# Mutating a minibinder against a glyoxalase superfamily protein

The target was an actinomycete protein of the glyoxalase/bleomycin resistance protein/dioxygenase superfamily.

Target sequence: MPSPTALHHMIVLVEHRDAAAAWFVELLDLRPPWENGFFQSVQLDDELVLNFAAAPAPVEPQHYAFLVADERFDAIQARFDADGTPYQADPPGRRPGEVGAVNPDGSGRRMYFRGPSGHLLEVLTARYTDVPAGSAAG

Starting binder sequence: GIEVEVVVEENENGYLEVFVLAELDGYDQFARYVLPPEKDVLVRTVTFTIEGETETVTVEVERQR

Folding the sequences together gives this model.
């Protein structure tokens, strides 16, 4: 059963607001951004809005991870292979050009890459299966 | 058992990204911490659990100025 609580929106700090929003829309095949006060907003899914806000350098690099369908994962990987964007199976890049498993049983795929303002981004195709019982239900 | 590696990377703006990588039988987990350029020391303790095994690591990173 889905939780009644969801993250409704969050701010993503970037050096170049409009370019970053457009970059995410193209990466994840989302609807076009819209201007929302001082934000450039992107609807990620039915619930979450990403509010891109310009910040002066330096921007603290954050980690953002996106659950995607298999075909979108394949499309992103193919794009990166074609345009030379580096990606890797692990955050610091010990396994460049590889993808990793999401779960200990080998299920799911994940890859890491750098996005706007140096944020460490991740796409993955499966939910975690080793969530502790009871704790996850609380 | 669980193998642990610590990797520290500094970006062009002086932030240190500290990765603590844990691996068991080809499966990776990680923790990530950031030390901003105005701070000198980061100390963190993390416990990894992979397939019922646990490993606790304390990381201390000190910036040289």
């Amino acid at each position: 059963m889905p939780s009644p609580t969801a993250l409704h929106h969050m701010i993503v700090l970037v050096e170049h607001r409009d370019a970053a929003a457009a970059w995410f829309v193209e990466l994840l095949d989302l609807r076009p951004p819209w201007e929302n006060g001082f934000f450039q907003s992107v609807q990620l899914d039915d619930e979450l809005v990403l509010n891109f806000a310009a910040a002066p350098a330096p921007v603290e690099p954050q980690h953002y991870a996106f659950l995607v369908a298999d075909e979108r994962f394949d499309a992103i990987q193919a794009r990166f292979d074609a345009d030379g964007t580096p990606y890797q199976a692990d955050p610091p890049g010990r396994r460049p050009g590889e993808v990793g498993a999401v779960n200990p049983d080998g299920s799911g795929r994940r890859m890491y890459f750098r996005g706007p303002s140096g944020h460490l981004l991740e796409v993955l195709t499966a939910r975690y299966t080793d969530v502790p019982a009871g704790s996850a239900a609380g | 058992g669980i193998e642990v590696e610590v990797v520290v990377e500094e970006n062009e703006n002086g932030y240190l990204e500290v990765f603590v990588l844990a691996e068991l039988d080809g499966y990776d987990q990680f923790a990530r911490y950031v030390l901003p350029p105005e701070k000198d020391v980061l100390v963190r303790t993390v416990t990894f659990t992979i397939e019922g095994e646990t490993e606790t690591v304390t990381v201390e990173v000190e910036r040289q100025r």

Every structure here was predicted, and every verdict on binding was computed from those models rather than measured.

1. The first candidate combined V7Y and L21M, and it ranked far worse than the starting binder, which remained the working design. On the binder's first and second strands, V7 and L21 had both rested against target P92, with V7 also touching R94. The candidate could not be placed reliably on the target. A bulky ring and a flexible chain may suit this proline less well than compact, branched side chains, but the two effects could not be separated.

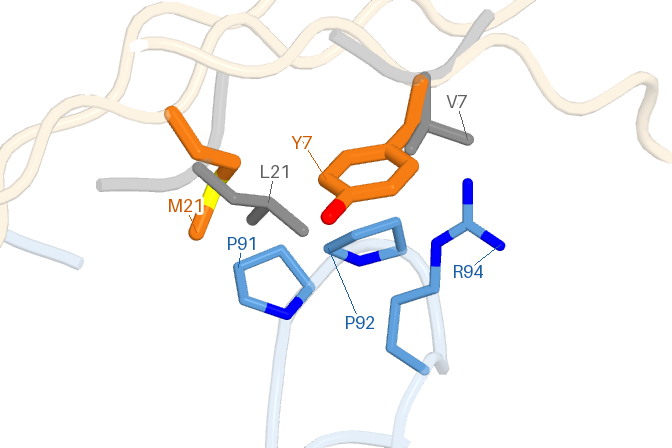
V7Y and L21M near target P91, P92 and R94, with old side chains in gray, new ones in orange and target residues in blue. Each close-up shows one of several predicted models, with close polar atoms joined by dashes; only those that persist from model to model count as bonds in the text.

2. With Y15L and F30N, predicted affinity fell sharply, and the pair was discarded. Binder Y15, on the second strand, had lain along the target loop from P58 to P61, while F30, on the third, had met target P91 and Y112. No dependable binding mode emerged. Aromatic faces pack well against proline rings, so losing either could have mattered.

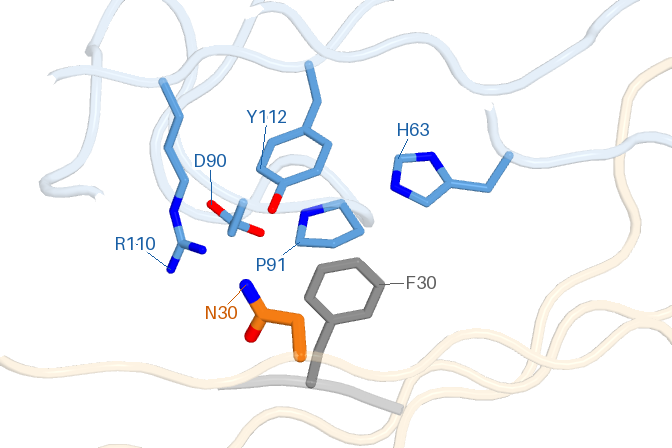
F30N, overlaid on the earlier design's pose, near target H63, P91 and Y112.

3. D28N with R32G, both on the third strand, came out far behind in the prediction. Binder D28 had formed a salt bridge with target R95 and a backbone hydrogen bond to R110. Binder R32 had hydrogen-bonded to the backbone of target P61 and leaned on Q62 and H63. The new complex was too uncertain to interpret, though removing a charge and placing glycine in a strand were both plausible costs.

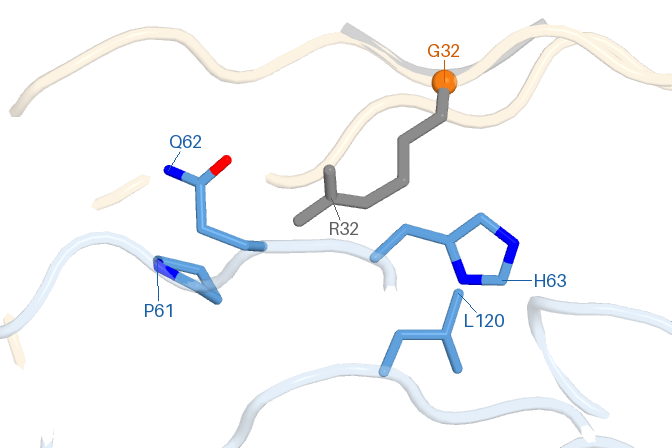
R32G, superposed on the earlier design's pose, beside target P61, Q62 and H63.

4. E17D alone was expected to reduce affinity greatly. From the second strand, binder E17 had lain against target P61 and formed a salt bridge with R114. Aspartate kept the charge but was a methylene shorter, and the prediction no longer settled on a clear pose. Reach therefore seemed to matter at this position.

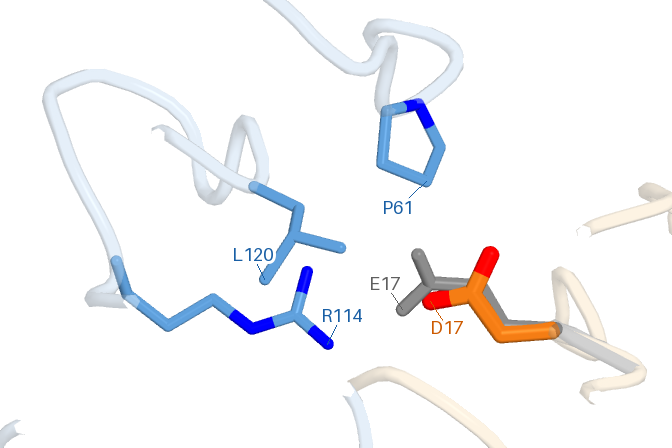
E17D, placed on the earlier design's pose, with target P61, R114 and L120.

5. The loop mutation E51F ranked much worse than the working design. Binder E51 had touched target P104, and the phenylalanine version gave no trustworthy arrangement of the two chains. Although aromatic rings often suit prolines, this loop may have been a poor place for a large hydrophobic group. The contacts did not reveal the cause.

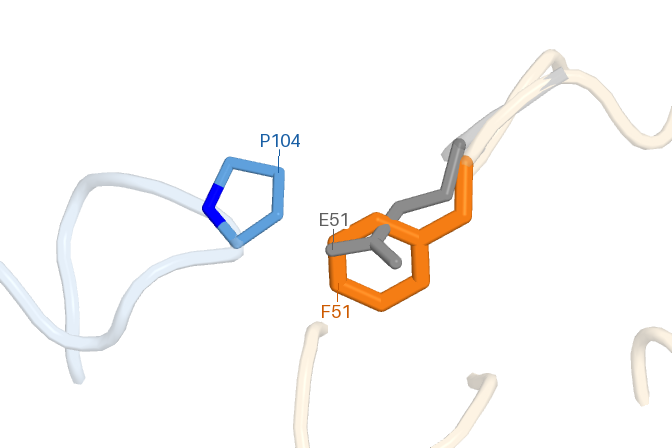
E51F, overlaid on the earlier design's pose, next to target P104.

6. R32Q caused a steep fall in predicted affinity. The binder's arginine had bonded to the backbone of target P61 and lain along Q62 and H63, whereas with glutamine the binder's placement was doubtful. Glutamine can still donate hydrogen bonds, so its smaller size may have left too little surface against this patch.

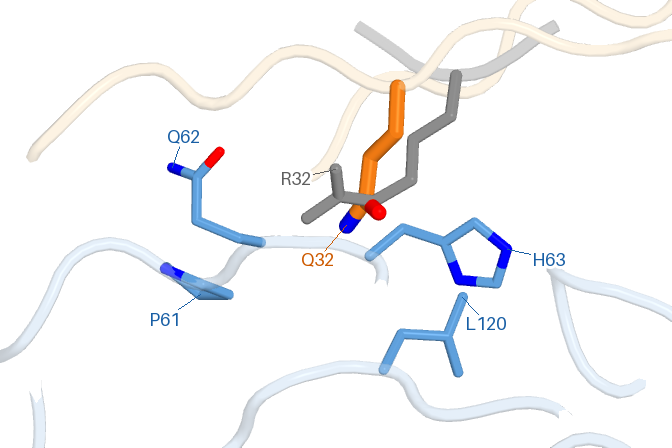
R32Q beside target P61, Q62, H63 and L120.

7. E17Q finished far behind in the prediction, again without a reliable pose. Glutamine preserved the length of the binder's glutamate but lacked the charge for a salt bridge with target R114. Read alongside E17D, this suggested that the position needed both the negative charge and the reach to deliver it.

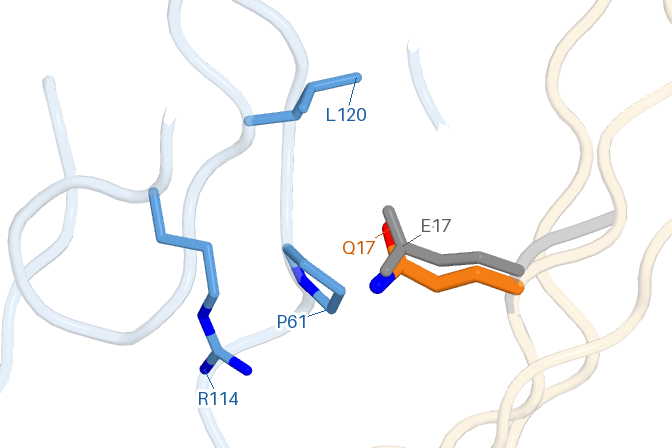
E17Q with target P61, R114 and L120.

8. Predicted affinity dropped heavily with Y27L. On the third strand, binder Y27 had covered target V102, N103 and P104 and hydrogen-bonded to the V102 backbone. The leucine candidate could not be positioned with confidence. Leucine has neither the broad ring nor the hydroxyl, and either might have helped hold the binder against this target loop.

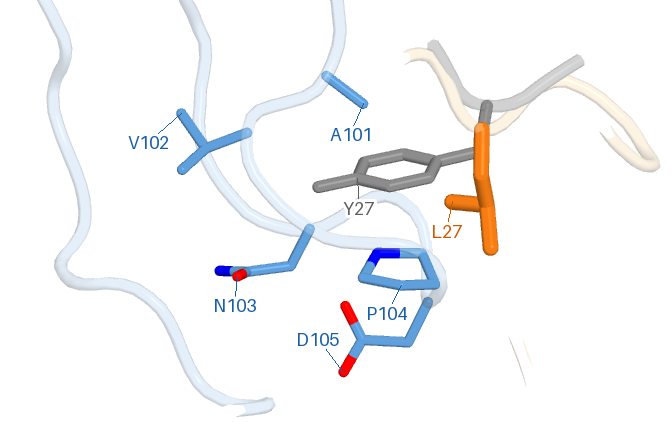
Y27L, superposed on the earlier design's pose, near target V102, N103 and P104.

9. E9L was expected to enhance affinity, and it entered the working design. On the first strand, binder E9 had touched target P92 and formed a salt bridge with R114. Leucine gave up the bridge and kept the proline contact. A nonpolar side chain probably suited P92 better, and binder E17 was still available to pair with R114. A salt bridge in a model is therefore not always worth keeping.

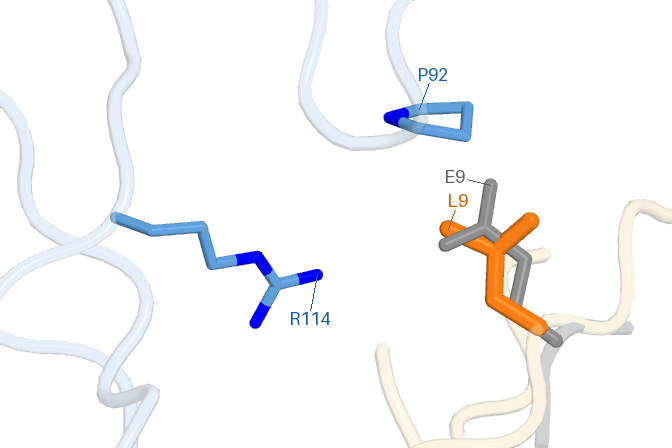
E9L next to target P92 and R114.

10. R32Y came out far ahead in the prediction and was carried forward with L9. Tyrosine lost the arginine's hydrogen bond to target P61, but it kept Q62 and H63 and also reached L120. Its rigid ring probably filled this partly hydrophobic patch better. Elsewhere, binder Y15 gained a hydrogen bond to the backbone of target P58, and binder F30 met target H63. Binder D28 exchanged its backbone bond to target R110 for a salt bridge with it, while binder Y27 lost touch with target N103. The benefit may thus have been spread across the interface.

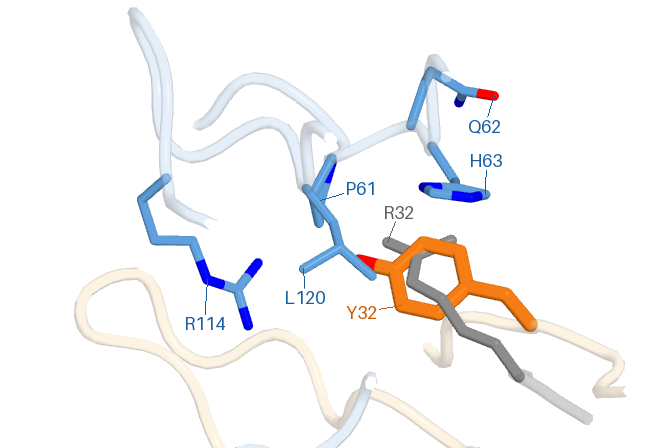
R32Y among target P61, Q62, H63, R114 and L120.

11. E5Q together with L9R ranked worse, so neither first-strand mutation was kept. At binder position 5, a salt bridge with target R94 became a hydrogen bond. At position 9, arginine bonded to the backbone of target P92 in place of leucine's nonpolar contact. Both mutations made the binder more positive near target arginines, which may have been unfavorable, but neither was tested alone.

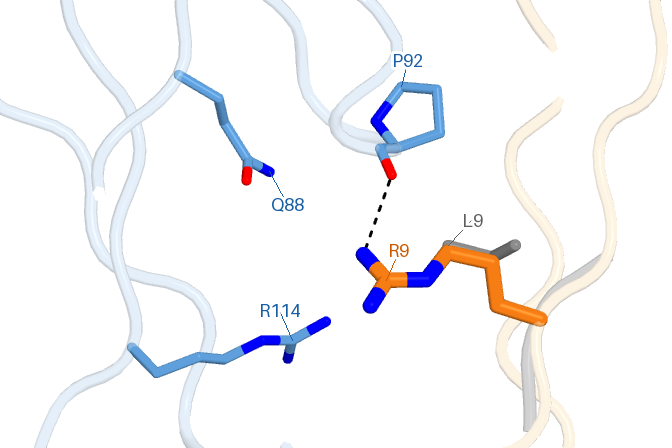
L9R near target Q88, P92 and R114.

12. V34I left predicted affinity essentially unchanged, and the working design kept valine. At this third-strand position, both side chains rested on target E60 and P61. Both are branched at the beta carbon and suit a strand, and isoleucine's extra carbon found no new partner.

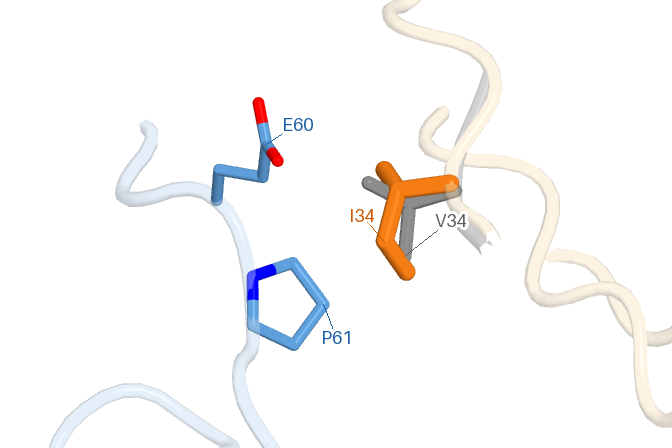
V34I beside target E60 and P61.

13. Y15W ranked about level with the working design and was not adopted. Like the binder's tyrosine, tryptophan covered target P58 through P61 and hydrogen-bonded to the P58 backbone. It added a bond to the backbone of target V59, while target P61 gained contact with binder Y32 and lost it with binder E17. These shifts may have offset one another, and either aromatic side chain appeared adequate.

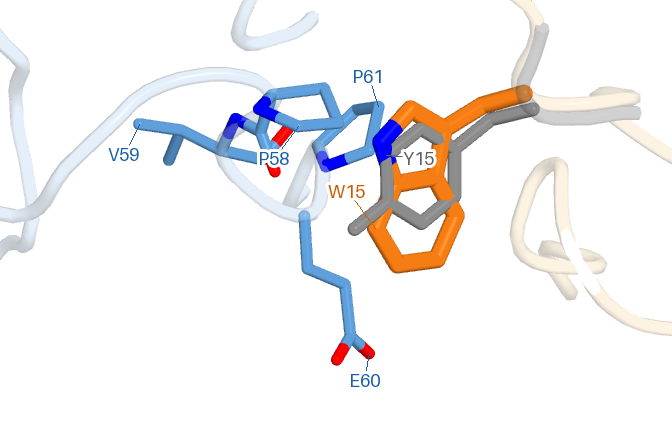
Y15W along target P58, V59, E60 and P61.

14. Combining D28F with Y32Q was expected to reduce affinity substantially, and the pair was dropped. Binder F28 lost the salt bridge with target R110, though it made a backbone hydrogen bond to that residue and lay against D90, P91, R110 and Y112. Binder Q32 only grazed target H63 and L120, where tyrosine had been well seated. Added contacts from binder Y27 and E51 to the target's V102 to P104 loop did not compensate. Glutamine had already fared poorly at position 32, making it a likely contributor, but the effect of D28F alone remained unknown.

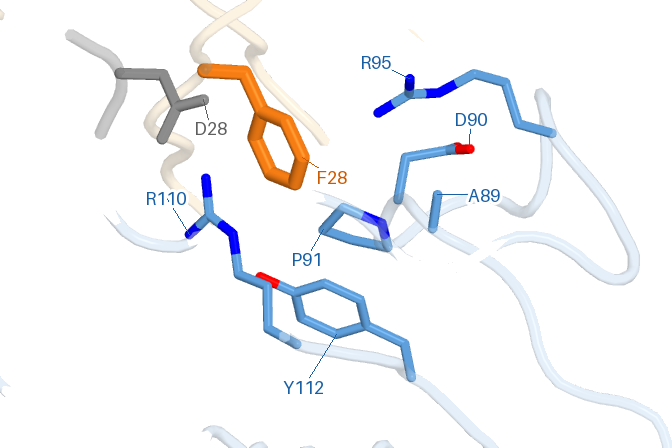
D28F near target D90, P91, R95, R110 and Y112.

15. With L24K and E51A, predicted affinity rose, and both joined the working design. Binder position 24, on the second strand, had no consistent target contact as leucine or lysine. In the loop, binder E51 had by then no stable partner either, whereas A51 made a backbone hydrogen bond to target D130. Removing a negative charge near that aspartate may have let the loop approach. Lysine could also have helped indirectly, so neither mutation could take sole credit.

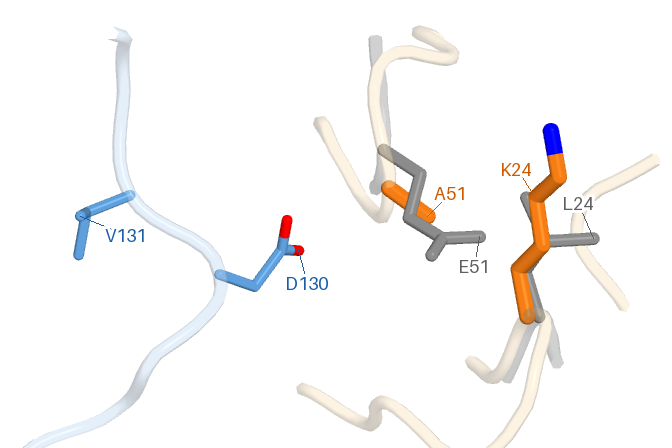
E51A and L24K, with target D130 and V131.

16. Y27M paired with F30S ranked far below the working design. Binder Y27 had been touching target P104 and D130, and methionine retained only P104. Binder F30 had sat among target H63, P91 and Y112, whereas serine scarcely reached P91. Stripping both rings from the third strand probably left too little packing, in line with the earlier substitutions at these positions.

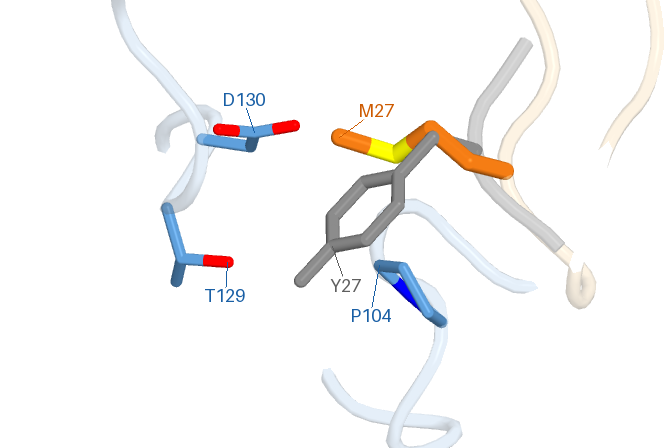
Y27M near target P104, T129 and D130.

17. F19E with Y32M fell far behind in the prediction and yielded no convincing pose. On the second strand, binder F19 had contacted target P91, P92 and L120, and binder Y32 had shared L120 while also meeting Q62 and H63. Placing a charge against that nonpolar surface was probably costly, and methionine may have been a poor substitute for the tyrosine ring. Their separate effects were unresolved.

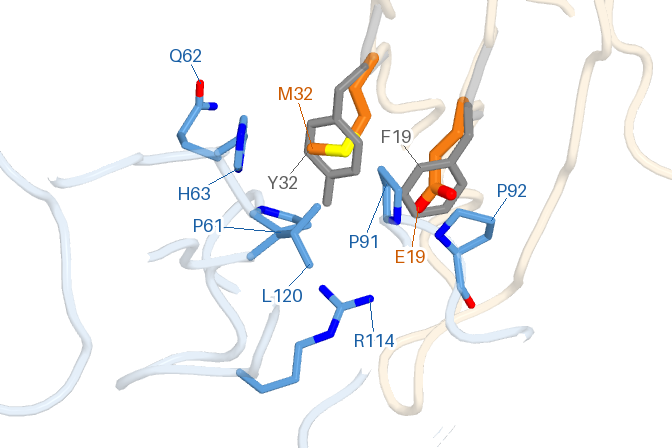
F19E and Y32M, overlaid on the earlier design's pose, with target H63, P91, P92 and L120.

18. Y15S was expected to reduce affinity, and tyrosine stayed. Serine made no lasting contact with the target, giving up both the packing along P58 to P61 and the hydrogen bond to P58. Binder E17 also lost target P61, and binder Y32 lost target H63. Since tryptophan had been tolerated, a broad ring seemed to be what this position needed, perhaps partly to steady its neighbors.

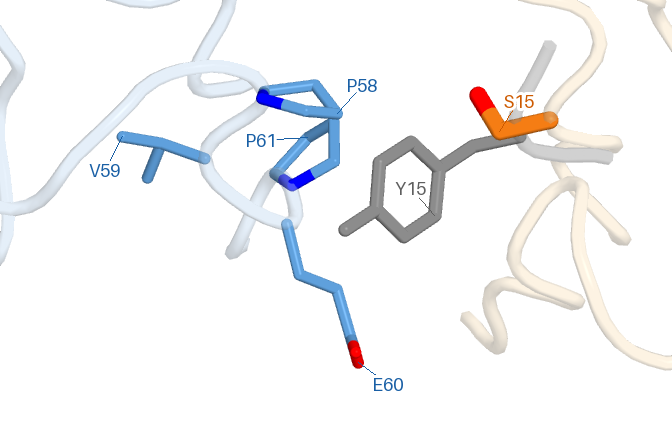
Y15S beside target P58, V59, E60 and P61.

19. F19L and V34L together lowered predicted affinity markedly and were not retained. Binder L19 still touched target P91 and P92 but no longer reached L120. Binder L34 kept valine's contacts with target E60 and P61, while binder Y15 lost its hydrogen bond to target P58. The smaller side chain at position 19 was a plausible cause, although leucine at 34 might also have disturbed the fit.

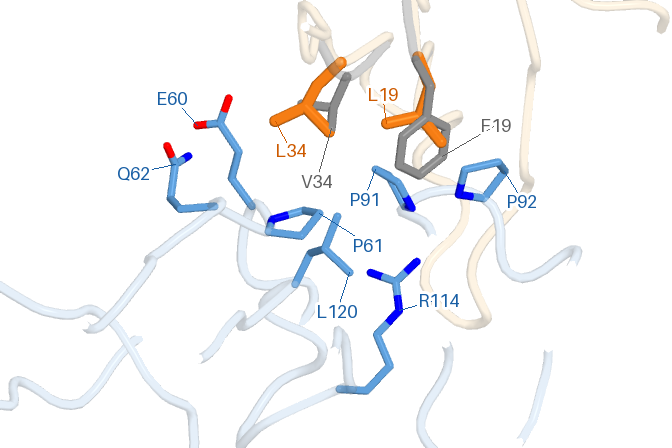
F19L and V34L with target E60, P61, P91, P92 and L120.

The best design overall was candidate 15, which carried E9L, L24K, R32Y and E51A. It ranked far better than the starting binder, and its interface was predicted with confidence.

Final binder sequence: GIEVEVVVLENENGYLEVFVLAEKDGYDQFAYYVLPPEKDVLVRTVTFTIAGETETVTVEVERQR

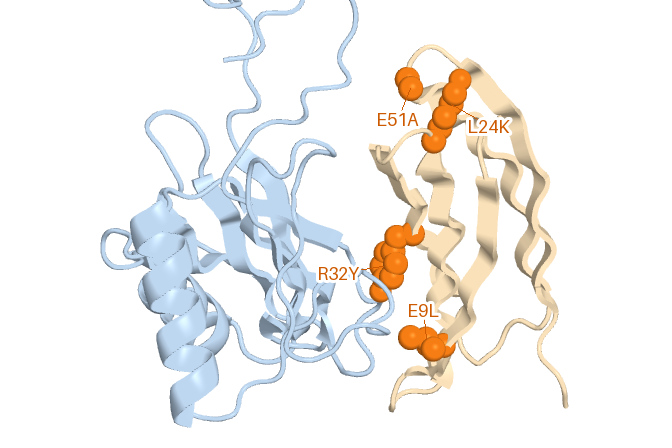
The whole final complex, with the target in pale blue, the binder in pale orange and side chains that differ from the start as orange spheres.

For this target, the predictions favored a binder sheet presenting aromatic rings to proline-rich loops and the neighboring strands. Tyrosine at binder position 32, against target Q62, H63 and L120, gave the largest gain. Position 15 accepted tyrosine or tryptophan along target P58 to P61, and position 27 did best with tyrosine against target P104. Binder F19 and F30 flanked target P91 and appeared worth keeping, although they were only replaced in paired mutations. Around target P92, the favored design used aliphatic side chains at binder positions 7, 9 and 21, while valine or isoleucine served at 34.

Among the charged contacts, the predictions most clearly favored glutamate at binder position 17, opposite target R114. Binder E5 and D28 also paired with target arginines, R94 and R110, though their individual value was not isolated. Alanine at 51, near target D130, was favored in combination with lysine at 24. The changes to avoid, as modelled, were shortening or neutralizing E17, replacing the interface rings with smaller or more flexible side chains, and putting phenylalanine at 51. Charged residues against the target's P91 and P92 also looked unpromising.